Designing a nanobody against a bacterial EndoU nuclease domain

How does a binder grip a surface made mostly of loops? This site, on an EndoU nuclease domain-containing protein from Pseudomonadaceae, mixes exposed backbone and charged side chains with prolines and aromatic rings. A partner must cover the nonpolar patches while compensating polar groups for the water they lose.

The target sequence: MASLFSPGRGAGSKPSESGAKTTGKDYVDILSPDAKQHILYGDKPGSGGHMWPGQPGKTVFPQSWSADKIVHEVGDIATSPSTKWYAQTGTGGIYTGKGDPAKWVAYEVRDGVRMRVVYQPATGKVITAFPDNAPIPPYKPIK

The starting nanobody: EVQLVESGGGVVQPGGSLRLSCVASRIPFEHHWPAWYRQTPGNQRDWLATILDVIEMIYADSVKGRFTVSRDNAKNTVYLQMNSLRPEDTALYYCRDSYITYWGQGTLVTVSS

Modelled complex:
């Protein structure tokens, strides 16, 4: 099966460098419908997401933040060239040493809310985002 | 419903050892890397240790060389092995999944002479 193809392709790139930047307000290139559902409403009935009023135990965006506002801020953080990314898993590549897709994380403050955005370079997609005030581990910067 | 349950705390003498456990339910554990934190009375929670990868872990300077984090995927459990314990390690210890945002009840470690 692995005949003629080169296996070394696919060096990771930041969302701002991969052409994922979009002028569309729904950020379709980087935020799938499933990711939006997960962030806003949760994955299944009763699980809740991060949009007000949320669920016990989950952080929640302010009540004044609409679904569109949340999607905008997540997308803007993810596509901004100034966003600093860190290796939440792995050592900065698109895969961990075990071969799992790596997760990169960014923290940005928007309108008084410190937001955590998690990006997966292997797919070019944000996988989750939420307000997060927990102490941040000293993750390694992504170059 | 996702739950992280810490256990294994207790009373030990200085220089002693304890192994803490963090058991997750209803999370595919291979997709989450829990981190360990501790909190002393009157202070904010401090970060202690994180698993970044199956081969890479990072530690706060205060515990490096004394504490080791590991995971057992078959048991959906992350461990914090604490050696050479000191009185200043007395605290309530928490694990927290970096993918979800809640805190458990923690497990109390008391190091007293």
């Amino acid at each position: 099966m692995a005949s003629l193809f080169s296996p070394g392709r696919g060096a990771g790139s930041k969302p701002s460098e991969s052409g994922a930047k979009t002028t569309g307000k729904d950020y379709v290139d980087i935020l799938s419908p499933d990711a939006k559902q997960h962030i806003l409403y949760g994955d299944k009935p009763g699980s809740g997401g991060h949009m007000w009023p949320g669920q016990p135990g989950k952080t929640v965006f302010p009540q004044s933040w609409s679904a569109d506002k949340i999607v905008h801020e997540v997308g803007d953080i993810a596509t901004s060239p100034s966003t600093k990314w860190y290796a939440q898993t792995g050592t900065g590549g698109i895969y961990t040493g075990k071969g799992d897709p790596a997760k990169w994380v960014a923290y940005e403050v928007r309108d008084g809310v410190r937001m955590r955005v998690v990006y997966q370079p292997a797919t070019g997609k944000v996988i989750t985002a939420f307000p997060d005030n927990a102490p941040i581990p000293p993750y390694k910067p992504i170059k | 419903e996702v739950q992280l349950v810490e256990s294994g705390g207790g009373v030990v003498q200085p220089g002693g050892s304890l192994r803490l456990s963090c058991v997750a339910s209803r999370i595919p554990f291979e997709h989450h890397w829990p981190a360990w934190y501790r909190q002393t009375p009157g202070n904010q929670r401090d970060w202690l240790a994180t698993i970044l990868d199956v081969i890479e872990m990072i530690y706060a300077d205060s515990v490096k060389g004394r504490f080791t984090v590991s995971r057992d995927n078959a048991k959906n459990t992350v461990y914090l092995q604490m050696n050479s314990l000191r009185p200043e390690d007395t605290a309530l210890y928490y694990c927290r999944d970096s993918y979800i945002t809640y805190w458990g009840q923690g497990t109390l470690v008391t190091v007293s002479s």

Every structure and outcome here is a prediction, with no measured affinity behind it. Residues are numbered sequentially along each chain, without an antibody numbering scheme.

At the start, the binder's CDR2 loop lies against target G90 to K98 and P138 to K140. Its CDR3 reaches target T59, R116 and F130, while framework Y37 and W47 rest on target prolines. Each mutant is made from the current lead and compared with it.

1. What happens when CDR2 takes T50F and E56L? The mutant is far inferior by the score. Binder T50 only grazes target P137 and Y139, while binder E56 rests on target T91 and forms a salt bridge with K140. Leucine cannot pair with that charge, and phenylalanine may crowd its neighbours, but the mutant has no reliable modelled placement to confirm either idea.

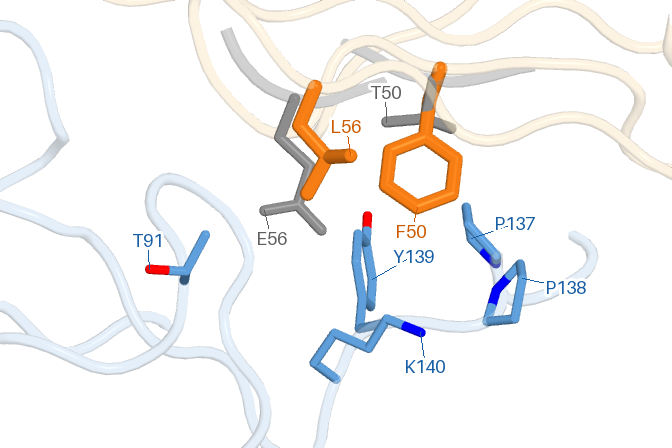
T50F and E56L near target T91, P137, Y139 and K140, with old side chains gray, new ones orange and target residues blue. Each close-up shows one of several predicted models, with close polar atoms joined by dashes; a bond that most other predictions lack is treated as absent in the text.

2. Can a negative charge move from CDR2 to CDR3, through D53N and T101D? By the score, the result is inferior. Binder D53 lies against target G90 and T96 and hydrogen-bonds to the G97 backbone; binder T101 bonds to the backbone of target T59 and touches F130. Altering the charges may upset either backbone bond, though the mutant's position is uncertain.

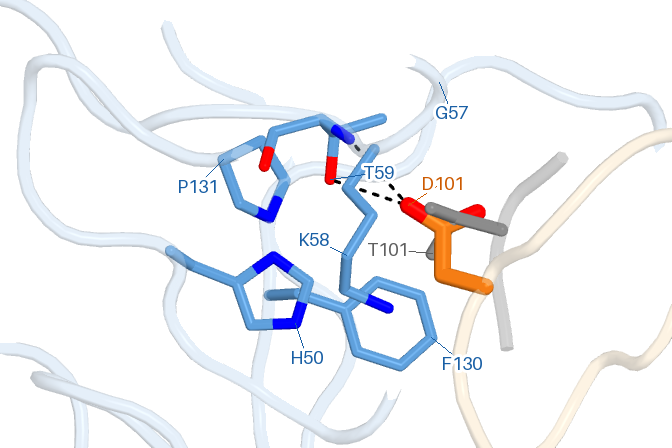
T101D beside target H50, K58, T59 and F130.

3. What about D53G, I58R and S98D together? This mutant is far inferior and cannot be placed with confidence. It gives up the aspartate that bonds to target G97, the isoleucine covering target P138 and the serine that bonds to target Q88. Any of these losses, or the new charges, could be responsible.

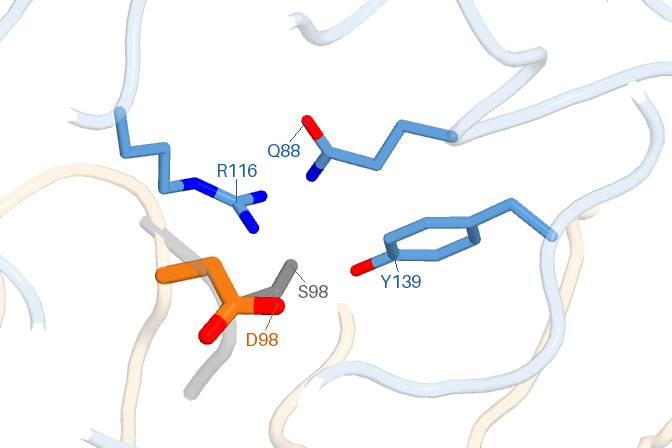
S98D with target Q88, R116 and Y139.

4. How do F29V and H32N fare in CDR1? They are superior by the score, and this mutant becomes the current lead. Neither original residue holds a steady contact with the target. Binder V29 still has none, and N32 merely brushes target K103, so the contacts do not explain the gain.

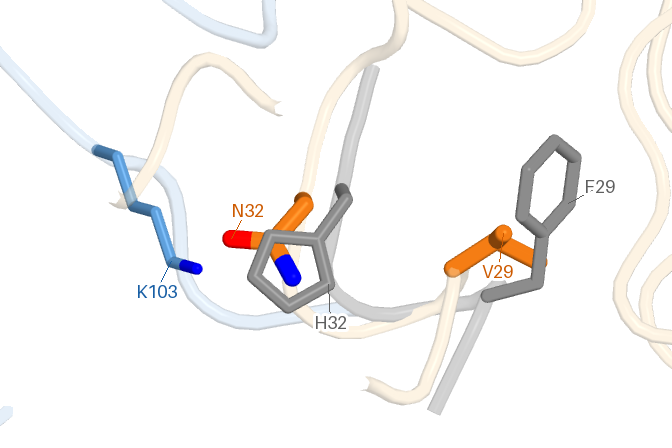
H32N and F29V, shown with target K103.

5. What follows from H31N, T101S and Y102S? The mutant is far superior, and all three changes carry forward. Binder S101 keeps threonine's contacts with target T59 and F130, including the backbone hydrogen bond, and adds a bond to the T59 side chain. Shedding a methyl group may let the hydroxyl orient more freely. Binder position 31 trades a backbone bond to target K103 for contact with D100, position 102 eases away from target K58, and binder Y99 gains a hydrogen bond to target H38. The credit belongs to the set.

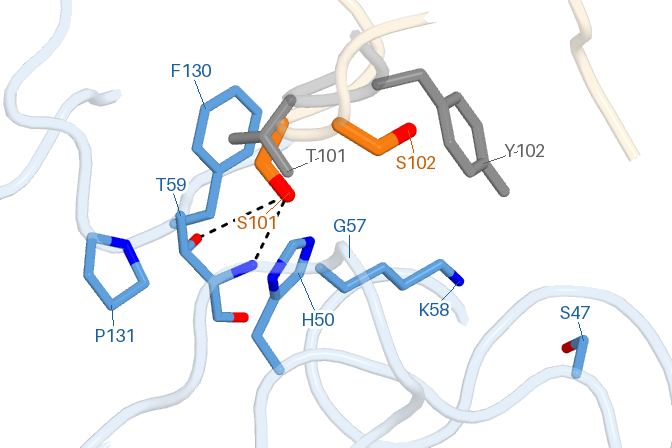
T101S and Y102S among target G57, K58, T59 and F130.

6. How does the site respond to the larger side chains of D53E, S98Q and S102H? The score rates them inferior. Binder E53 keeps the charge but loses aspartate's hold on target G90, T96 and G97, suggesting that reach matters here. Binder Q98 exchanges target Q88 for R116, and binder H102 settles on target G57, apparently without making up the difference.

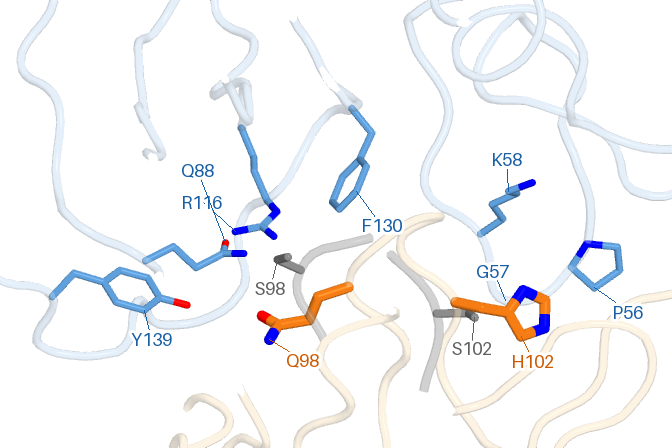
S98Q and S102H with target G57, K58, Q88 and R116.

7. What if D53Q and E56L neutralize both CDR2 acids? The outcome is far inferior by the score, with no dependable arrangement of the complex. In the current lead, these residues supply the bond to the target's G97 backbone and the salt bridge to its K140. Disturbing both plausibly loosens the loop.

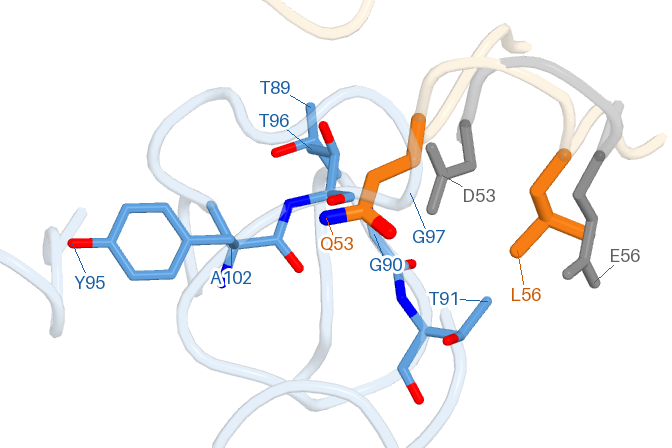
D53Q and E56L laid onto the earlier design's pose, near target G90, T91, T96 and G97.

8. Where do L52N and S101L take the design? To a far inferior score, and the mutant's placement is unresolved. Binder L52 pairs backbone to backbone with target G90 and leans on Y139, a ring that asparagine probably covers less well. Leucine at binder position 101, meanwhile, has no hydroxyl to offer target T59.

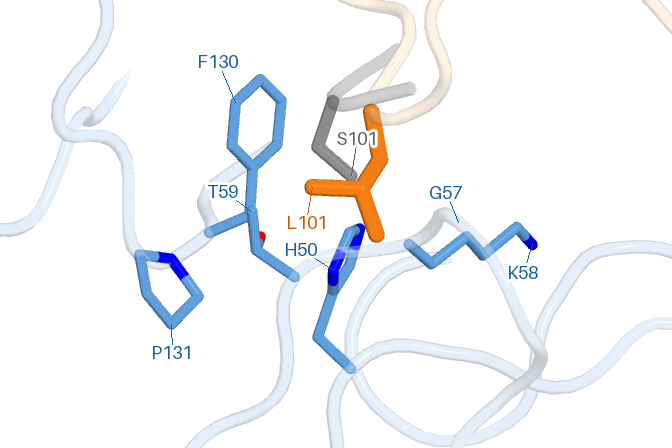
S101L laid onto the earlier design's pose, beside target H50, T59 and F130.

9. What do N32S and Y99I do? They leave the score about level, and the current lead stays. Binder S32 loses asparagine's hydrogen bond to target K103. Binder I99 gives up target H38 and I127, but keeps T128 and picks up K103. Elsewhere, binder W33 gains target T96 while binder N31 leaves target D100, so gains and losses may roughly cancel.

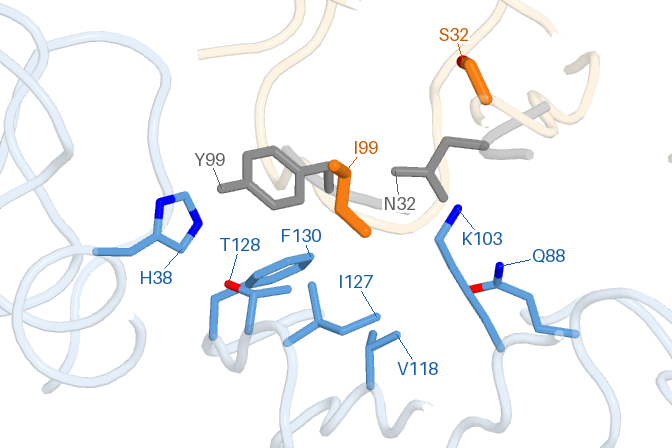
Y99I and N32S with target H38, K103, I127 and T128.

10. How does I100M fare alongside S101T, which restores the original threonine? By the score, the pair is far inferior. Binder position 100 only skims target F130 with either side chain. Binder T101 touches target H50 and F130 but loses the hydrogen bonds to T59, and binder Y99 shifts from target H38 to K103. Those lost bonds are a plausible cause, although methionine may share in the disturbance.

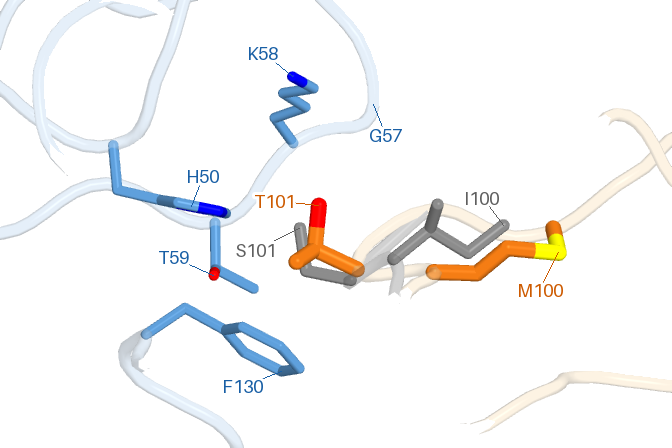
S101T and I100M near target H50, T59 and F130.

11. What comes of I51Q and I58L in CDR2? The score is essentially unchanged, and neither change is kept. Binder position 51 remains at the fringe of target Q88, and binder L58 covers target P138 as isoleucine does, consistent with their similar nonpolar character. Binder N31 loses its contact with target D100 at no evident cost.

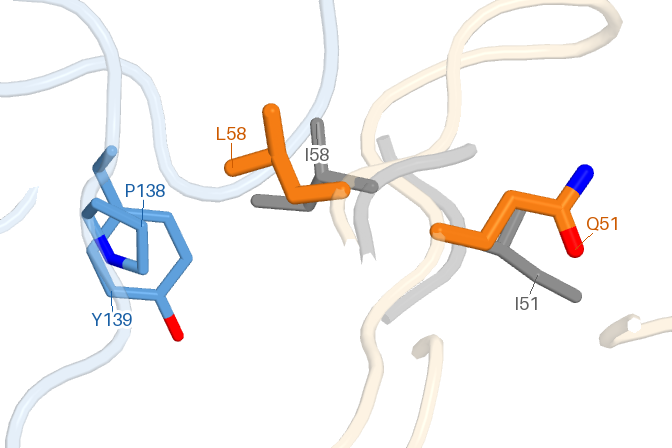
I58L and I51Q, shown with target P138 and Y139.

12. And if N31W and S98W bring in tryptophans? This mutant scores as far inferior. In the current lead, binder N31 touches target D100 and binder S98 hydrogen-bonds to target Q88. A bulky indole may not fit at one or both places, but no trustworthy model of the complex emerges to show which.

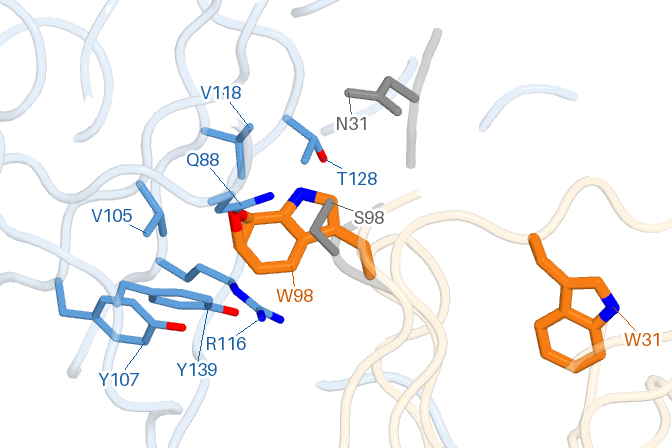
S98W and N31W with target Q88, R116, V118 and Y139.

13. How does Y99I behave in the company of N31I and D53T? The combination is inferior. Binder I99 again meets target K103 and T128, and binder I31 still touches target D100. Binder T53, however, loses the bond to target G97 and only brushes G90 and T91. Binder E30 also comes near target D100, so repulsion between acids may add to the cost.

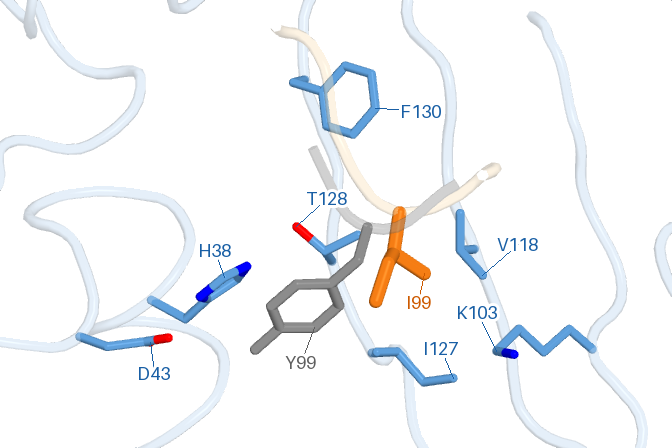
Y99I among target H38, K103, I127 and T128.

14. What happens when S98G and Y99N trim CDR3? The mutant is superior by the score and becomes the current lead. Binder G98 makes a backbone hydrogen bond to target R116. Binder N99 leaves target H38, I127 and T128, takes over the bond to Q88 and lies against K103. Binder L52 and E56 also close in on target K140. Glycine's flexibility may permit this rearrangement, though neither change is tested alone.

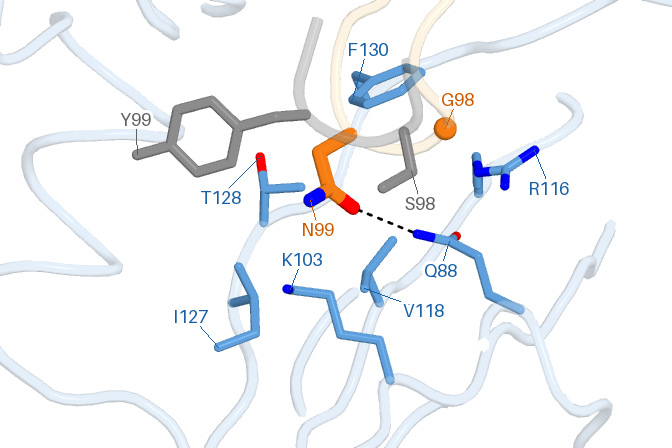
Y99N and S98G with target Q88, K103, R116 and T128.

15. What is the effect of N99S, I100A and S101D? The score is inferior. Binder S99 keeps the bond to target Q88 but loses K103, and framework R45 leaves target P135. Yet binder D101 retains the bonds to target T59, and binder A100, D101 and S102 all gain bonds to target K58. Extra hydrogen bonds need not improve predicted binding; here the cost of stripping water from aspartate may outweigh them.

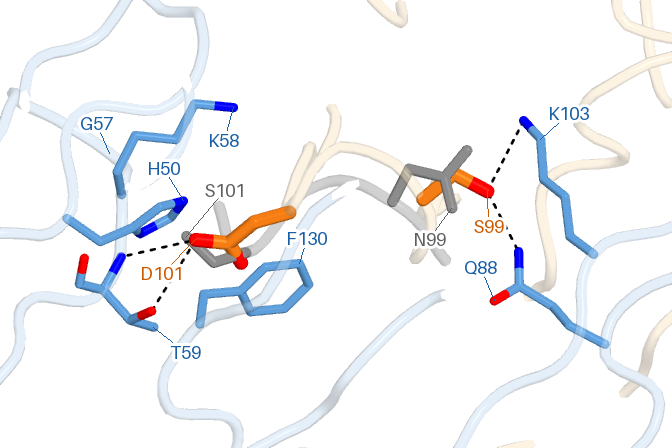
S101D and N99S near target K58, T59, Q88 and F130.

16. How do V54D and G98T compare with the current lead? They come out inferior by the score. Binder D54 adds a salt bridge to target K98, and binder T98 bonds to target Q88 while retaining R116. Elsewhere, though, binder N32 loses its bond to target K103, binder L52 leaves target K140, and binder D53 lifts off target G90. The local gains seem to come at the expense of the wider fit.

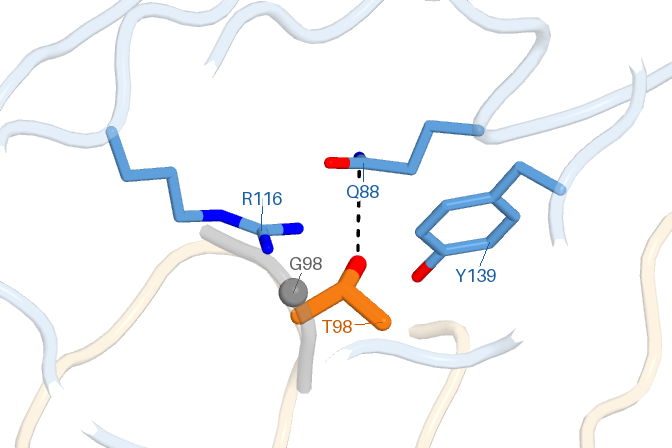
G98T beside target Q88, R116 and Y139.

17. What about I100V with S101N? This pair is far inferior. Binder V100, like isoleucine, scarcely reaches target F130. Binder N101 still bonds to the side chain of target T59 but misses its backbone, perhaps because an amide cannot sit where the hydroxyl does. Binder N32 also loses its bond to target K103, and binder L52 and E56 no longer press against target K140.

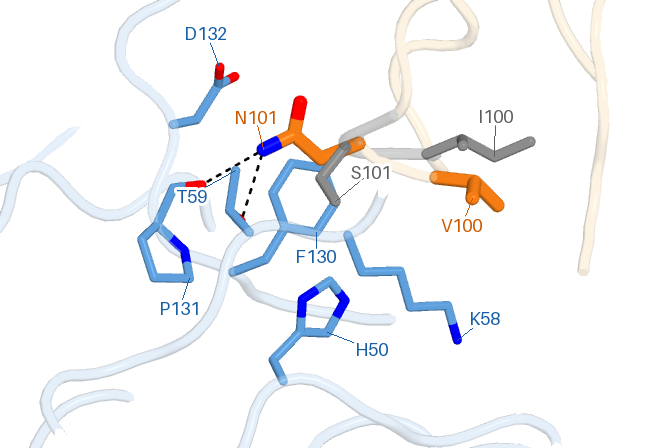
S101N and I100V with target H50, K58, T59 and F130.

The best design overall is mutant 14, which carries F29V, H31N, H32N, S98G, Y99N, T101S and Y102S. It is far superior to the start by the score, and its interface is predicted with confidence.

Its sequence: EVQLVESGGGVVQPGGSLRLSCVASRIPVENNWPAWYRQTPGNQRDWLATILDVIEMIYADSVKGRFTVSRDNAKNTVYLQMNSLRPEDTALYYCRDGNISSWGQGTLVTVSS

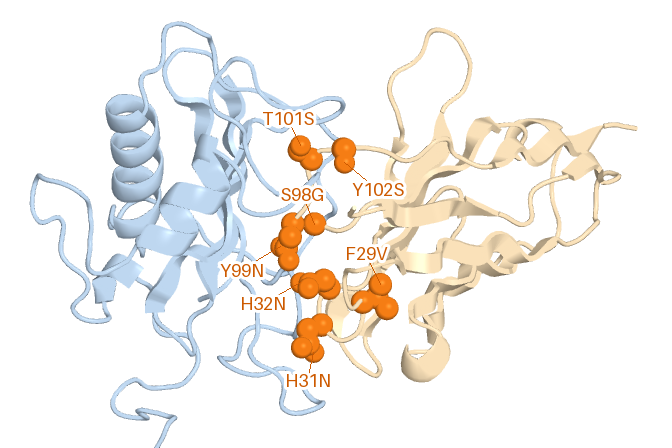
The whole final complex, with the target pale blue, the binder pale orange and side chains that differ from the start as orange spheres.

So what does this target want from a binder? In CDR2, the predictions favor leucine at 52 against target G90 and Y139, aspartate at 53 for the target's G97 backbone, glutamate at 56 for target K140, and isoleucine or leucine at 58 over target P138. Framework Y37 and W47 cover target prolines, and binder R96 pairs with target D132, although these three are never varied.

In CDR3, the predictions favor compact residues: glycine at 98 by target R116, asparagine at 99 for target Q88, and serine at 101 for both the backbone and side chain of target T59. In CDR1, asparagine at 32 adds a bond to target K103.

They disfavor mutants that replace binder D53 or S101, put leucine at 56, or put anything larger than serine at 98. Because every mutant combines changes, these preferences remain inferences, and each new contact has to be weighed against what shifts elsewhere.